Researcher: The target is a phosphoglucomutase from a bioreactor metagenome, possibly just one domain: MLAAEACIAYGERGMTLADALEEIYETYGYFSESVKSYTLEGKEGMEQIAGCMQKLRMAPPEAFAAILVDEYEDYLSGERTHRGGEKSALALPKNDTLRWLLADESWIVIRPSGTEPKLKLYIGARAKTKAELDATLRQLMQDVDARLKGYLA

The starting design is a 76-residue minibinder: QREIKRKFREAIEESKKLIKKVKDRRDRPLFMILLEAFEDKFEYIVKEDDEDAEEKLEELYEKLLEFAAEVDKVNQ

In silico complex, binder last:
Amino acid sequence: MLAAEACIAYGERGMTLADALEEIYETYGYFSESVKSYTLEGKEGMEQIAGCMQKLRMAPPEAFAAILVDEYEDYLSGERTHRGGEKSALALPKNDTLRWLLADESWIVIRPSGTEPKLKLYIGARAKTKAELDATLRQLMQDVDARLKGYLA
Amino acid sequence: QREIKRKFREAIEESKKLIKKVKDRRDRPLFMILLEAFEDKFEYIVKEDDEDAEEKLEELYEKLLEFAAEVDKVNQ
Repeated sequence: MLAAEACIAYGERGMTLADALEEIYETYGYFSESVKSYTLEGKEGMEQIAGCMQKLRMAPPEAFAAILVDEYEDYLSGERTHRGGEKSALALPKNDTLRWLLADESWIVIRPSGTEPKLKLYIGARAKTKAELDATLRQLMQDVDARLKGYLA
Repeated sequence: QREIKRKFREAIEESKKLIKKVKDRRDRPLFMILLEAFEDKFEYIVKEDDEDAEEKLEELYEKLLEFAAEVDKVNQ
């Protein structure tokens, strides 16, 4: 489609590709993702992971790294909870997956593998600068990792 | 068992194409994560190769088609 057409359009404006990318970042922000897996052993590990998911569901965090949660989604129950308590339905087929959408447009997804004693943590962040992005990812990872290690113990 | 494996892999690739069309920048990674969950379960069933592996793969394939249909609705 259109990398070449985008280059031509920006060239006609006297812009390099680097200038065009900076304009995009200044308009839309920086985005990045991190993934971490927690691998346990055997049937006991499967039970620890199930317990972790249950604890998260029983008391879903309302903030991570001091960033407020706007929406909490439980794809197993099919329910989205908004800040303030209002609930709405999720349309996707049932899946043992939890997602938090944060006020700064960061997000957290936690899911078990379902068939192995493995829990997966996914974090995405958005920030106005690269430095803020890196800091946000670190802070979110530190907060969630500490919680998960506590629940898995 | 070879035919269902081929169908599953094709459905994964088609699902990826559908997900790339999703405009919401936070839903795209979610849908890819959920698709990864399908791949994880597929690989586990194939590795264990129990006597009911083919039935499990067919059930997983049906759920994957349901998932793809819901993603497609988001794009319409």

Where does it sit?

Modeller: Its second helix lies across target strands bearing W107, V109 and Y122, alongside the basic R99, R111 and K120. Its third helix reaches the target loop around P93. All structures and mutation effects here are computed predictions, not measurements.

Researcher: In helix 2, R26 hydrogen-bonds through its backbone to target R99 and touches L101, E105 and W107. I33 meets target W107, V109 and Y122. With R26W and I33W, is binding tightened or loosened?

Modeller: Greatly loosened, the prediction suggests. No reliable placement emerges, perhaps because the tryptophans need too much room.

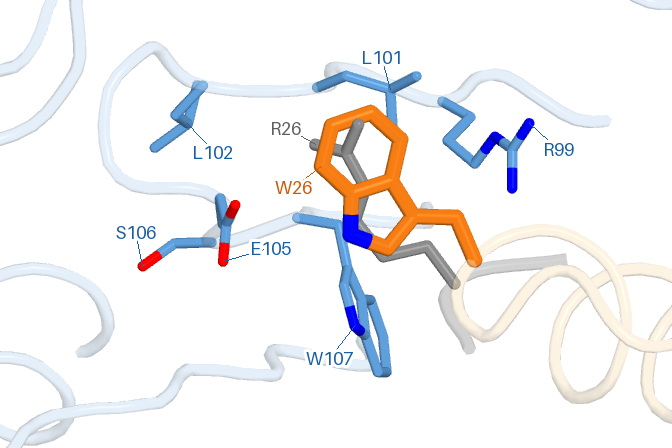
R26W near target R99, E105 and W107, with the old side chain gray, the new orange and target residues blue. Only one of the repeated predictions is pictured each time, with dashes for its possible hydrogen bonds; the text goes by what most predictions agree on, which may be fewer bonds.

Researcher: On that helix, R25 contacts target F31, E105 and R126, and L34 target N95 and T97. E36 salt-bridges target R111 and K120 and hydrogen-bonds to Y122. Do R25L, L34K and E36H improve recognition?

Modeller: No, predicted recognition worsens sharply. The binder shifts: L25 meets target I24, while K34 and H36 only graze target P93 and M15. Losing salt bridges and packing together may dislodge it.

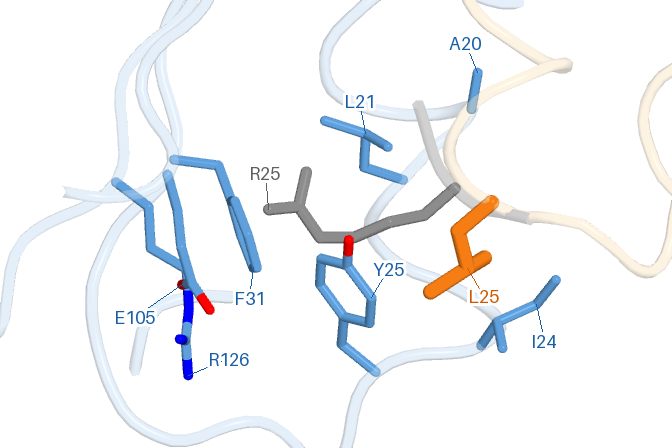
R25L near target I24, F31 and E105.

Researcher: L30, in helix 2, rests against target Y75 and R99. Gain, loss or no change from L30A with E36H?

Modeller: A large predicted loss. A30 keeps target R99 but loses Y75, and H36 forms no salt bridges. Alanine is probably too short, though either mutation could contribute.

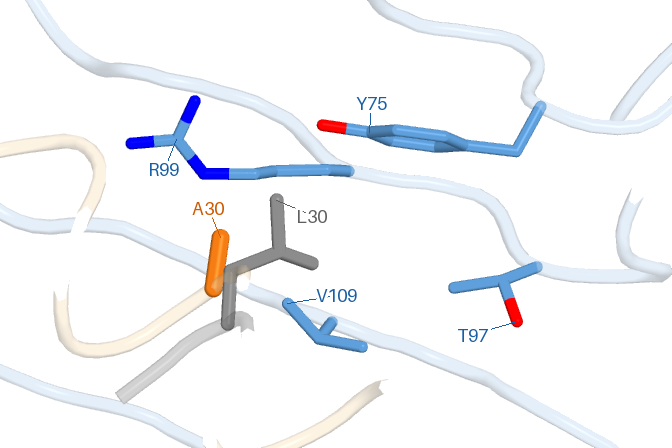
L30A near target Y75 and R99.

Researcher: In helix 2, binder F31 touches target L92, and A37 target R111. With R26H, F31W and A37V, would binding suffer?

Modeller: Yes, predicted binding would suffer badly. W31 adds target P93 and V37 keeps R111, but H26 retains only the backbone hydrogen bond. Its lost packing may outweigh the addition.

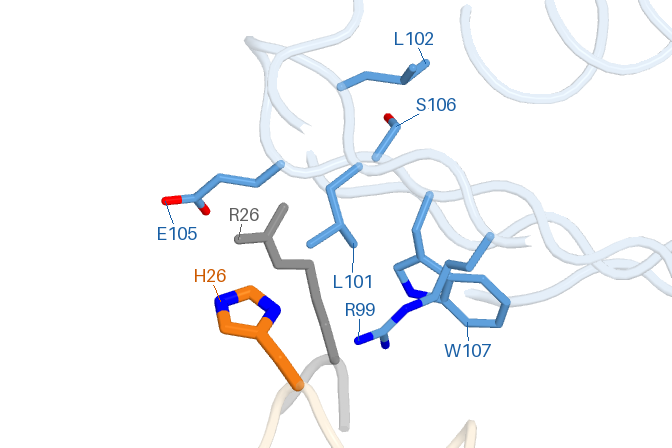
R26H near target R99, L101 and W107.

Researcher: K16 in helix 1 and F38 in helix 2 lack steady target contacts. Do K16E and F38Y undermine the parent, our best design so far?

Modeller: No, they improve its predicted binding, and both carry forward. Y38 brushes target P93 and N95, while E16 has no lasting partner. These contacts hardly explain the gain.

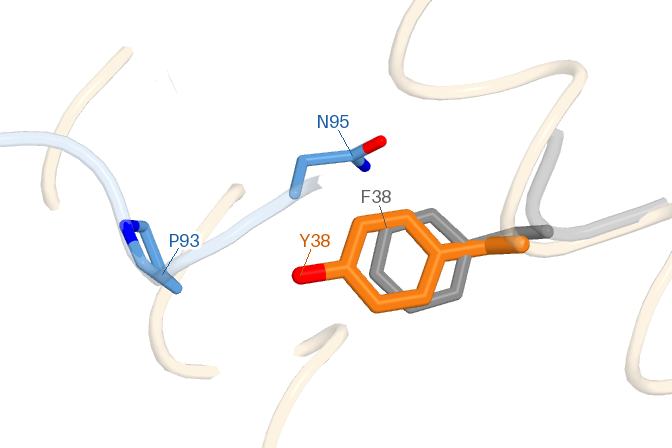
F38Y near target P93 and N95.

Researcher: In this parent, E66 in helix 3 touches target P93, and R26 keeps its original partners. Do R26W and E66M tighten or loosen binding?

Modeller: They loosen it, as modelled. M66 keeps target P93, but W26 loses L101, and binder D27 loses its salt bridge to target R99. The bulky ring may fit awkwardly.

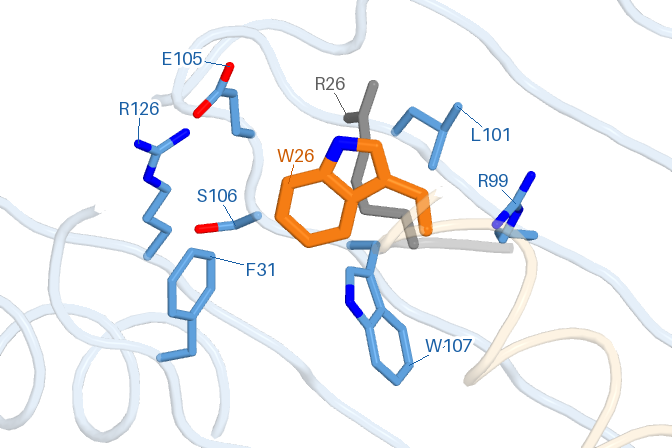
R26W near target R99, L101 and W107.

Researcher: Y44 in helix 2 touches target T115, and E70 in helix 3 target A91 and L92. Do L30Y, Y44I and E70D improve recognition?

Modeller: No, computed recognition is much worse. Y30 adds target L92 and V109, I44 scarcely reaches T115, and D70 moves to P93. Tyrosine may crowd leucine's spot, or the shorter replacements may surrender useful packing.

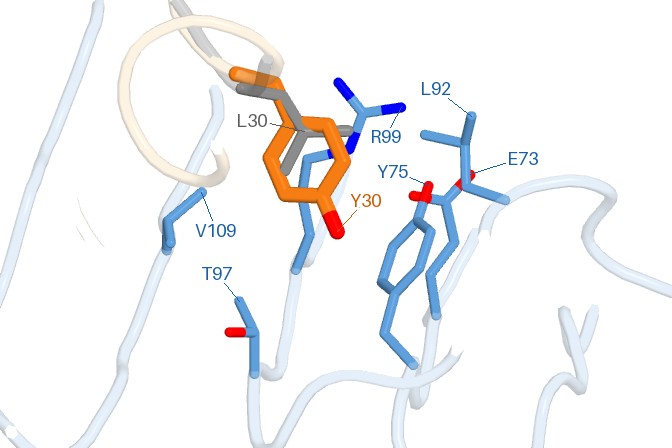
L30Y near target Y75, L92, R99 and V109.

Researcher: P29, in helix 2, lies against target W107. Gain, loss or no change from P29K with E36F?

Modeller: Essentially no predicted change, so the parent stays. K29 keeps target W107 and salt-bridges target E33, while F36 has no steady contact. The new charge pair might offset those lost.

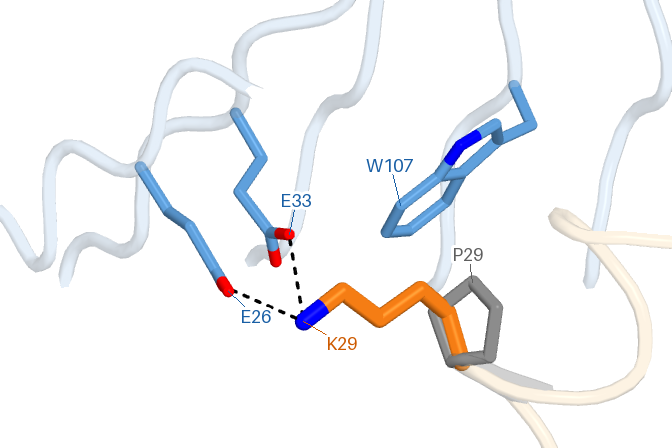
P29K near target E33 and W107.

Researcher: Take L30, against target Y75 and R99, and E36, paired with target R111 and K120. Would binding suffer with L30D and E36Y?

Modeller: Yes, severely, by the prediction. There is no dependable pose to inspect, but burying a charge in leucine's place is plausibly costly.

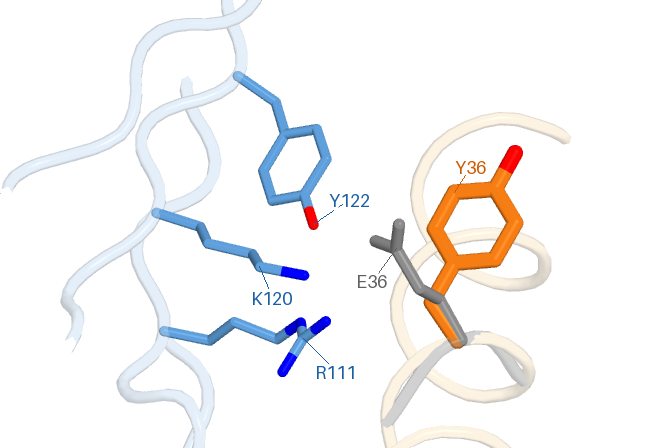
E36Y, overlaid on the parent's pose, near target R111, K120 and Y122.

Researcher: K41, in helix 2, grazes target T115. Do R26Q and K41Q undermine the parent?

Modeller: No, predicted binding keeps pace, though neither is kept. Q41 brushes target N95. Q26 retains target R99, L101 and W107 and hydrogen-bonds to E105's backbone, suggesting a slender polar residue can replace arginine.

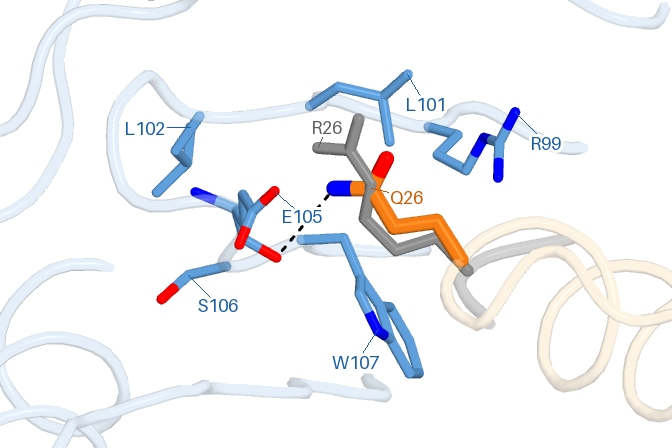
R26Q near target L101, E105 and W107.

Researcher: R26 and P29 share target W107, while Y44 meets target T115. With R26M, P29H and Y44D, is binding tightened or loosened?

Modeller: Loosened, in the prediction. H29 gains a hydrogen bond to target E33, and D44 one to T115's backbone. However, M26 loses target L101 and E105, which may cost more.

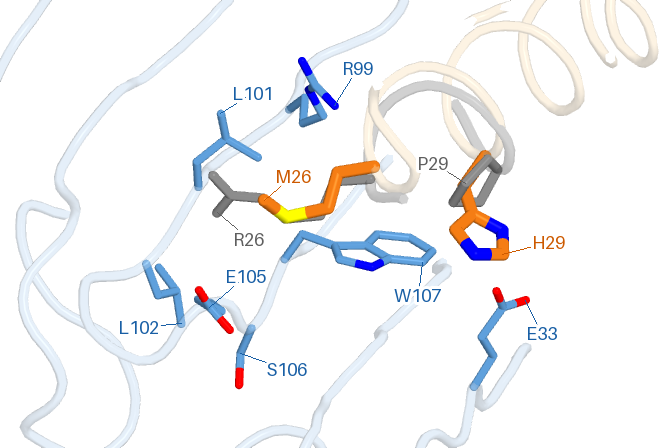
R26M and P29H near target E33, E105 and W107.

Researcher: D40, in helix 2, salt-bridges target R111 and K120. Do I33V and D40W improve recognition?

Modeller: No, predicted recognition falls steeply. V33 touches target R111 and Y122 but loses W107 and V109, and W40 forfeits both salt bridges. Poorer hydrophobic packing may matter, though this round cannot separate the effects.

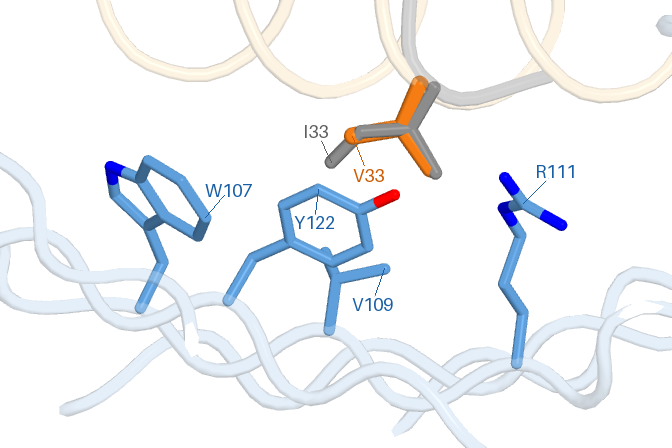
I33V near target W107, V109 and Y122.

Researcher: E36 and D40 share those basic target partners. Gain, loss or no change from R26W, E36Y and D40E?

Modeller: A computed loss. W26 keeps arginine's partners and E40 both salt bridges, but Y36 makes no lasting contact. Removing that acid without a compensating pair could be responsible.

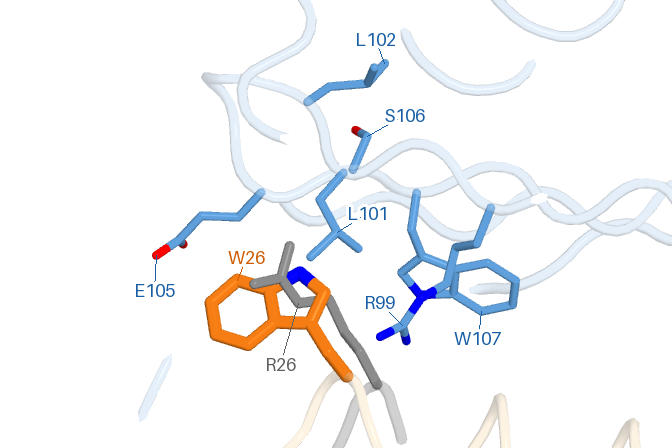
R26W near target L101, E105 and W107.

Researcher: R25 touches target F31. In helix 3, F67 covers target L92 and P93, near binder E70. Would binding suffer with R25H, F67L and E70M?

Modeller: Yes, modelled binding would suffer. M70 keeps target A91 and L92, but L67 only skims the loop, H25 disengages, and R26 loses target E105 and W107. Reduced packing in both regions is a likely cause.

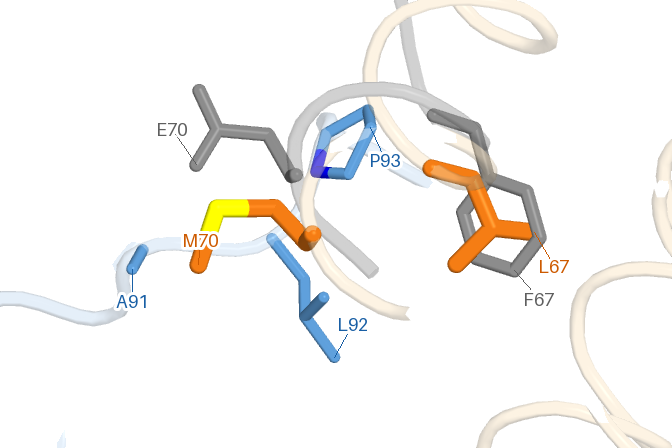
E70M and F67L near target A91, L92 and P93.

Researcher: E39, in helix 2, has no steady target partner, unlike P29 and D40. Do P29A, E39N and D40E undermine the parent?

Modeller: No, they build on its predicted binding, and all three carry forward. A29 keeps target W107, E40 keeps R111 and K120, and N39 remains unengaged, so contacts don't explain it. Alanine and glutamate may favor the helix more than proline and aspartate.

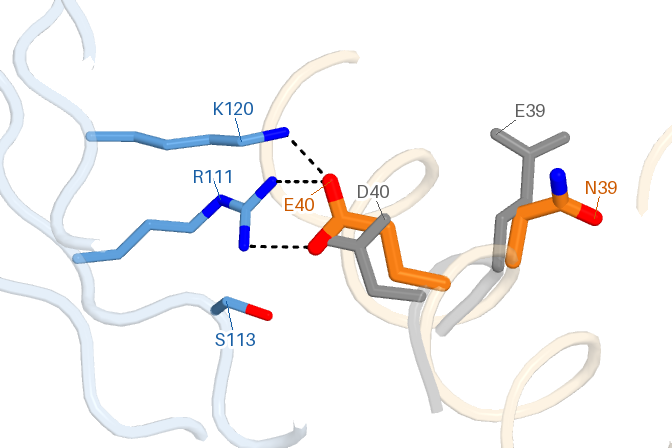
D40E and E39N near target R111, S113 and K120.

Researcher: L30 meets target Y75 and R99, L34 target N95 and T97, and F67 target L92 and P93. Do L30Q, L34S and F67K tighten or loosen binding?

Modeller: They are predicted to loosen it greatly. Q30 keeps its partners, but S34 hardly reaches target N95, and K67 loses target L92. Polar replacements probably sacrifice hydrophobic burial.

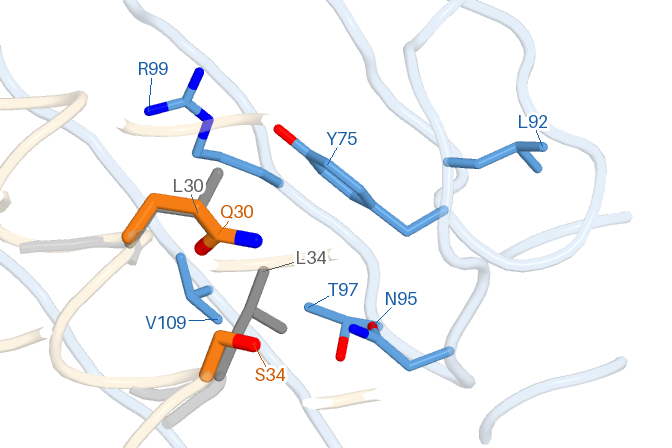
L30Q and L34S near target Y75, N95, T97 and R99.

Researcher: E40 pairs with target R111 and K120, and Y44 touches target T115. Do E40S and Y44W improve recognition?

Modeller: No, predicted recognition is about the same, and the parent stays. W44 keeps target T115, S40 disengages, and binder E36 and A37 lose their interactions with target R111. Either those interactions are dispensable or tryptophan compensates.

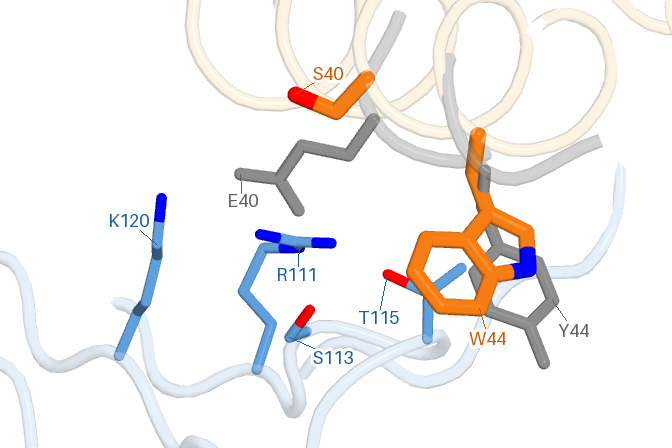
E40S and Y44W near target R111, T115 and K120.

Researcher: Which design is best overall?

Modeller: The one carrying K16E, P29A, F38Y, E39N and D40E, with predicted binding far better than the start: QREIKRKFREAIEESEKLIKKVKDRRDRALFMILLEAYNEKFEYIVKEDDEDAEEKLEELYEKLLEFAAEVDKVNQ

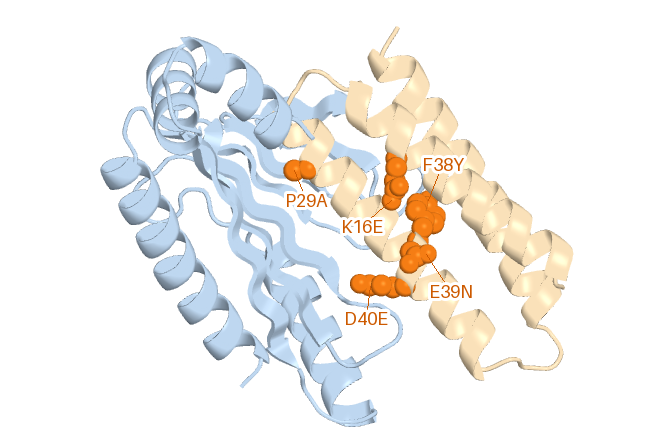
The final complex, target pale blue and binder pale orange, with side chains that differ from the start as orange spheres.

Researcher: What does this target want from a binder?

Modeller: The predictions favor a helix presenting medium-sized aliphatic side chains: L30 against target Y75 and R99, I33 against W107, V109 and Y122, and L34 against N95 and T97. Binder F31 and F67 add aromatic packing on target L92.

Around these, they favor arginine or glutamine at binder position 26 and retain D27 opposite target R99. Acids at binder positions 36 and 40 complement target R111 and K120, although each can go in one combination without apparent cost. Binder positions 29 and 44 allow some variety.

The predictions argue against resizing the aliphatic trio or making it polar, and against rings or methionine at 26. Because every round combines mutations, these single-position preferences remain inferences.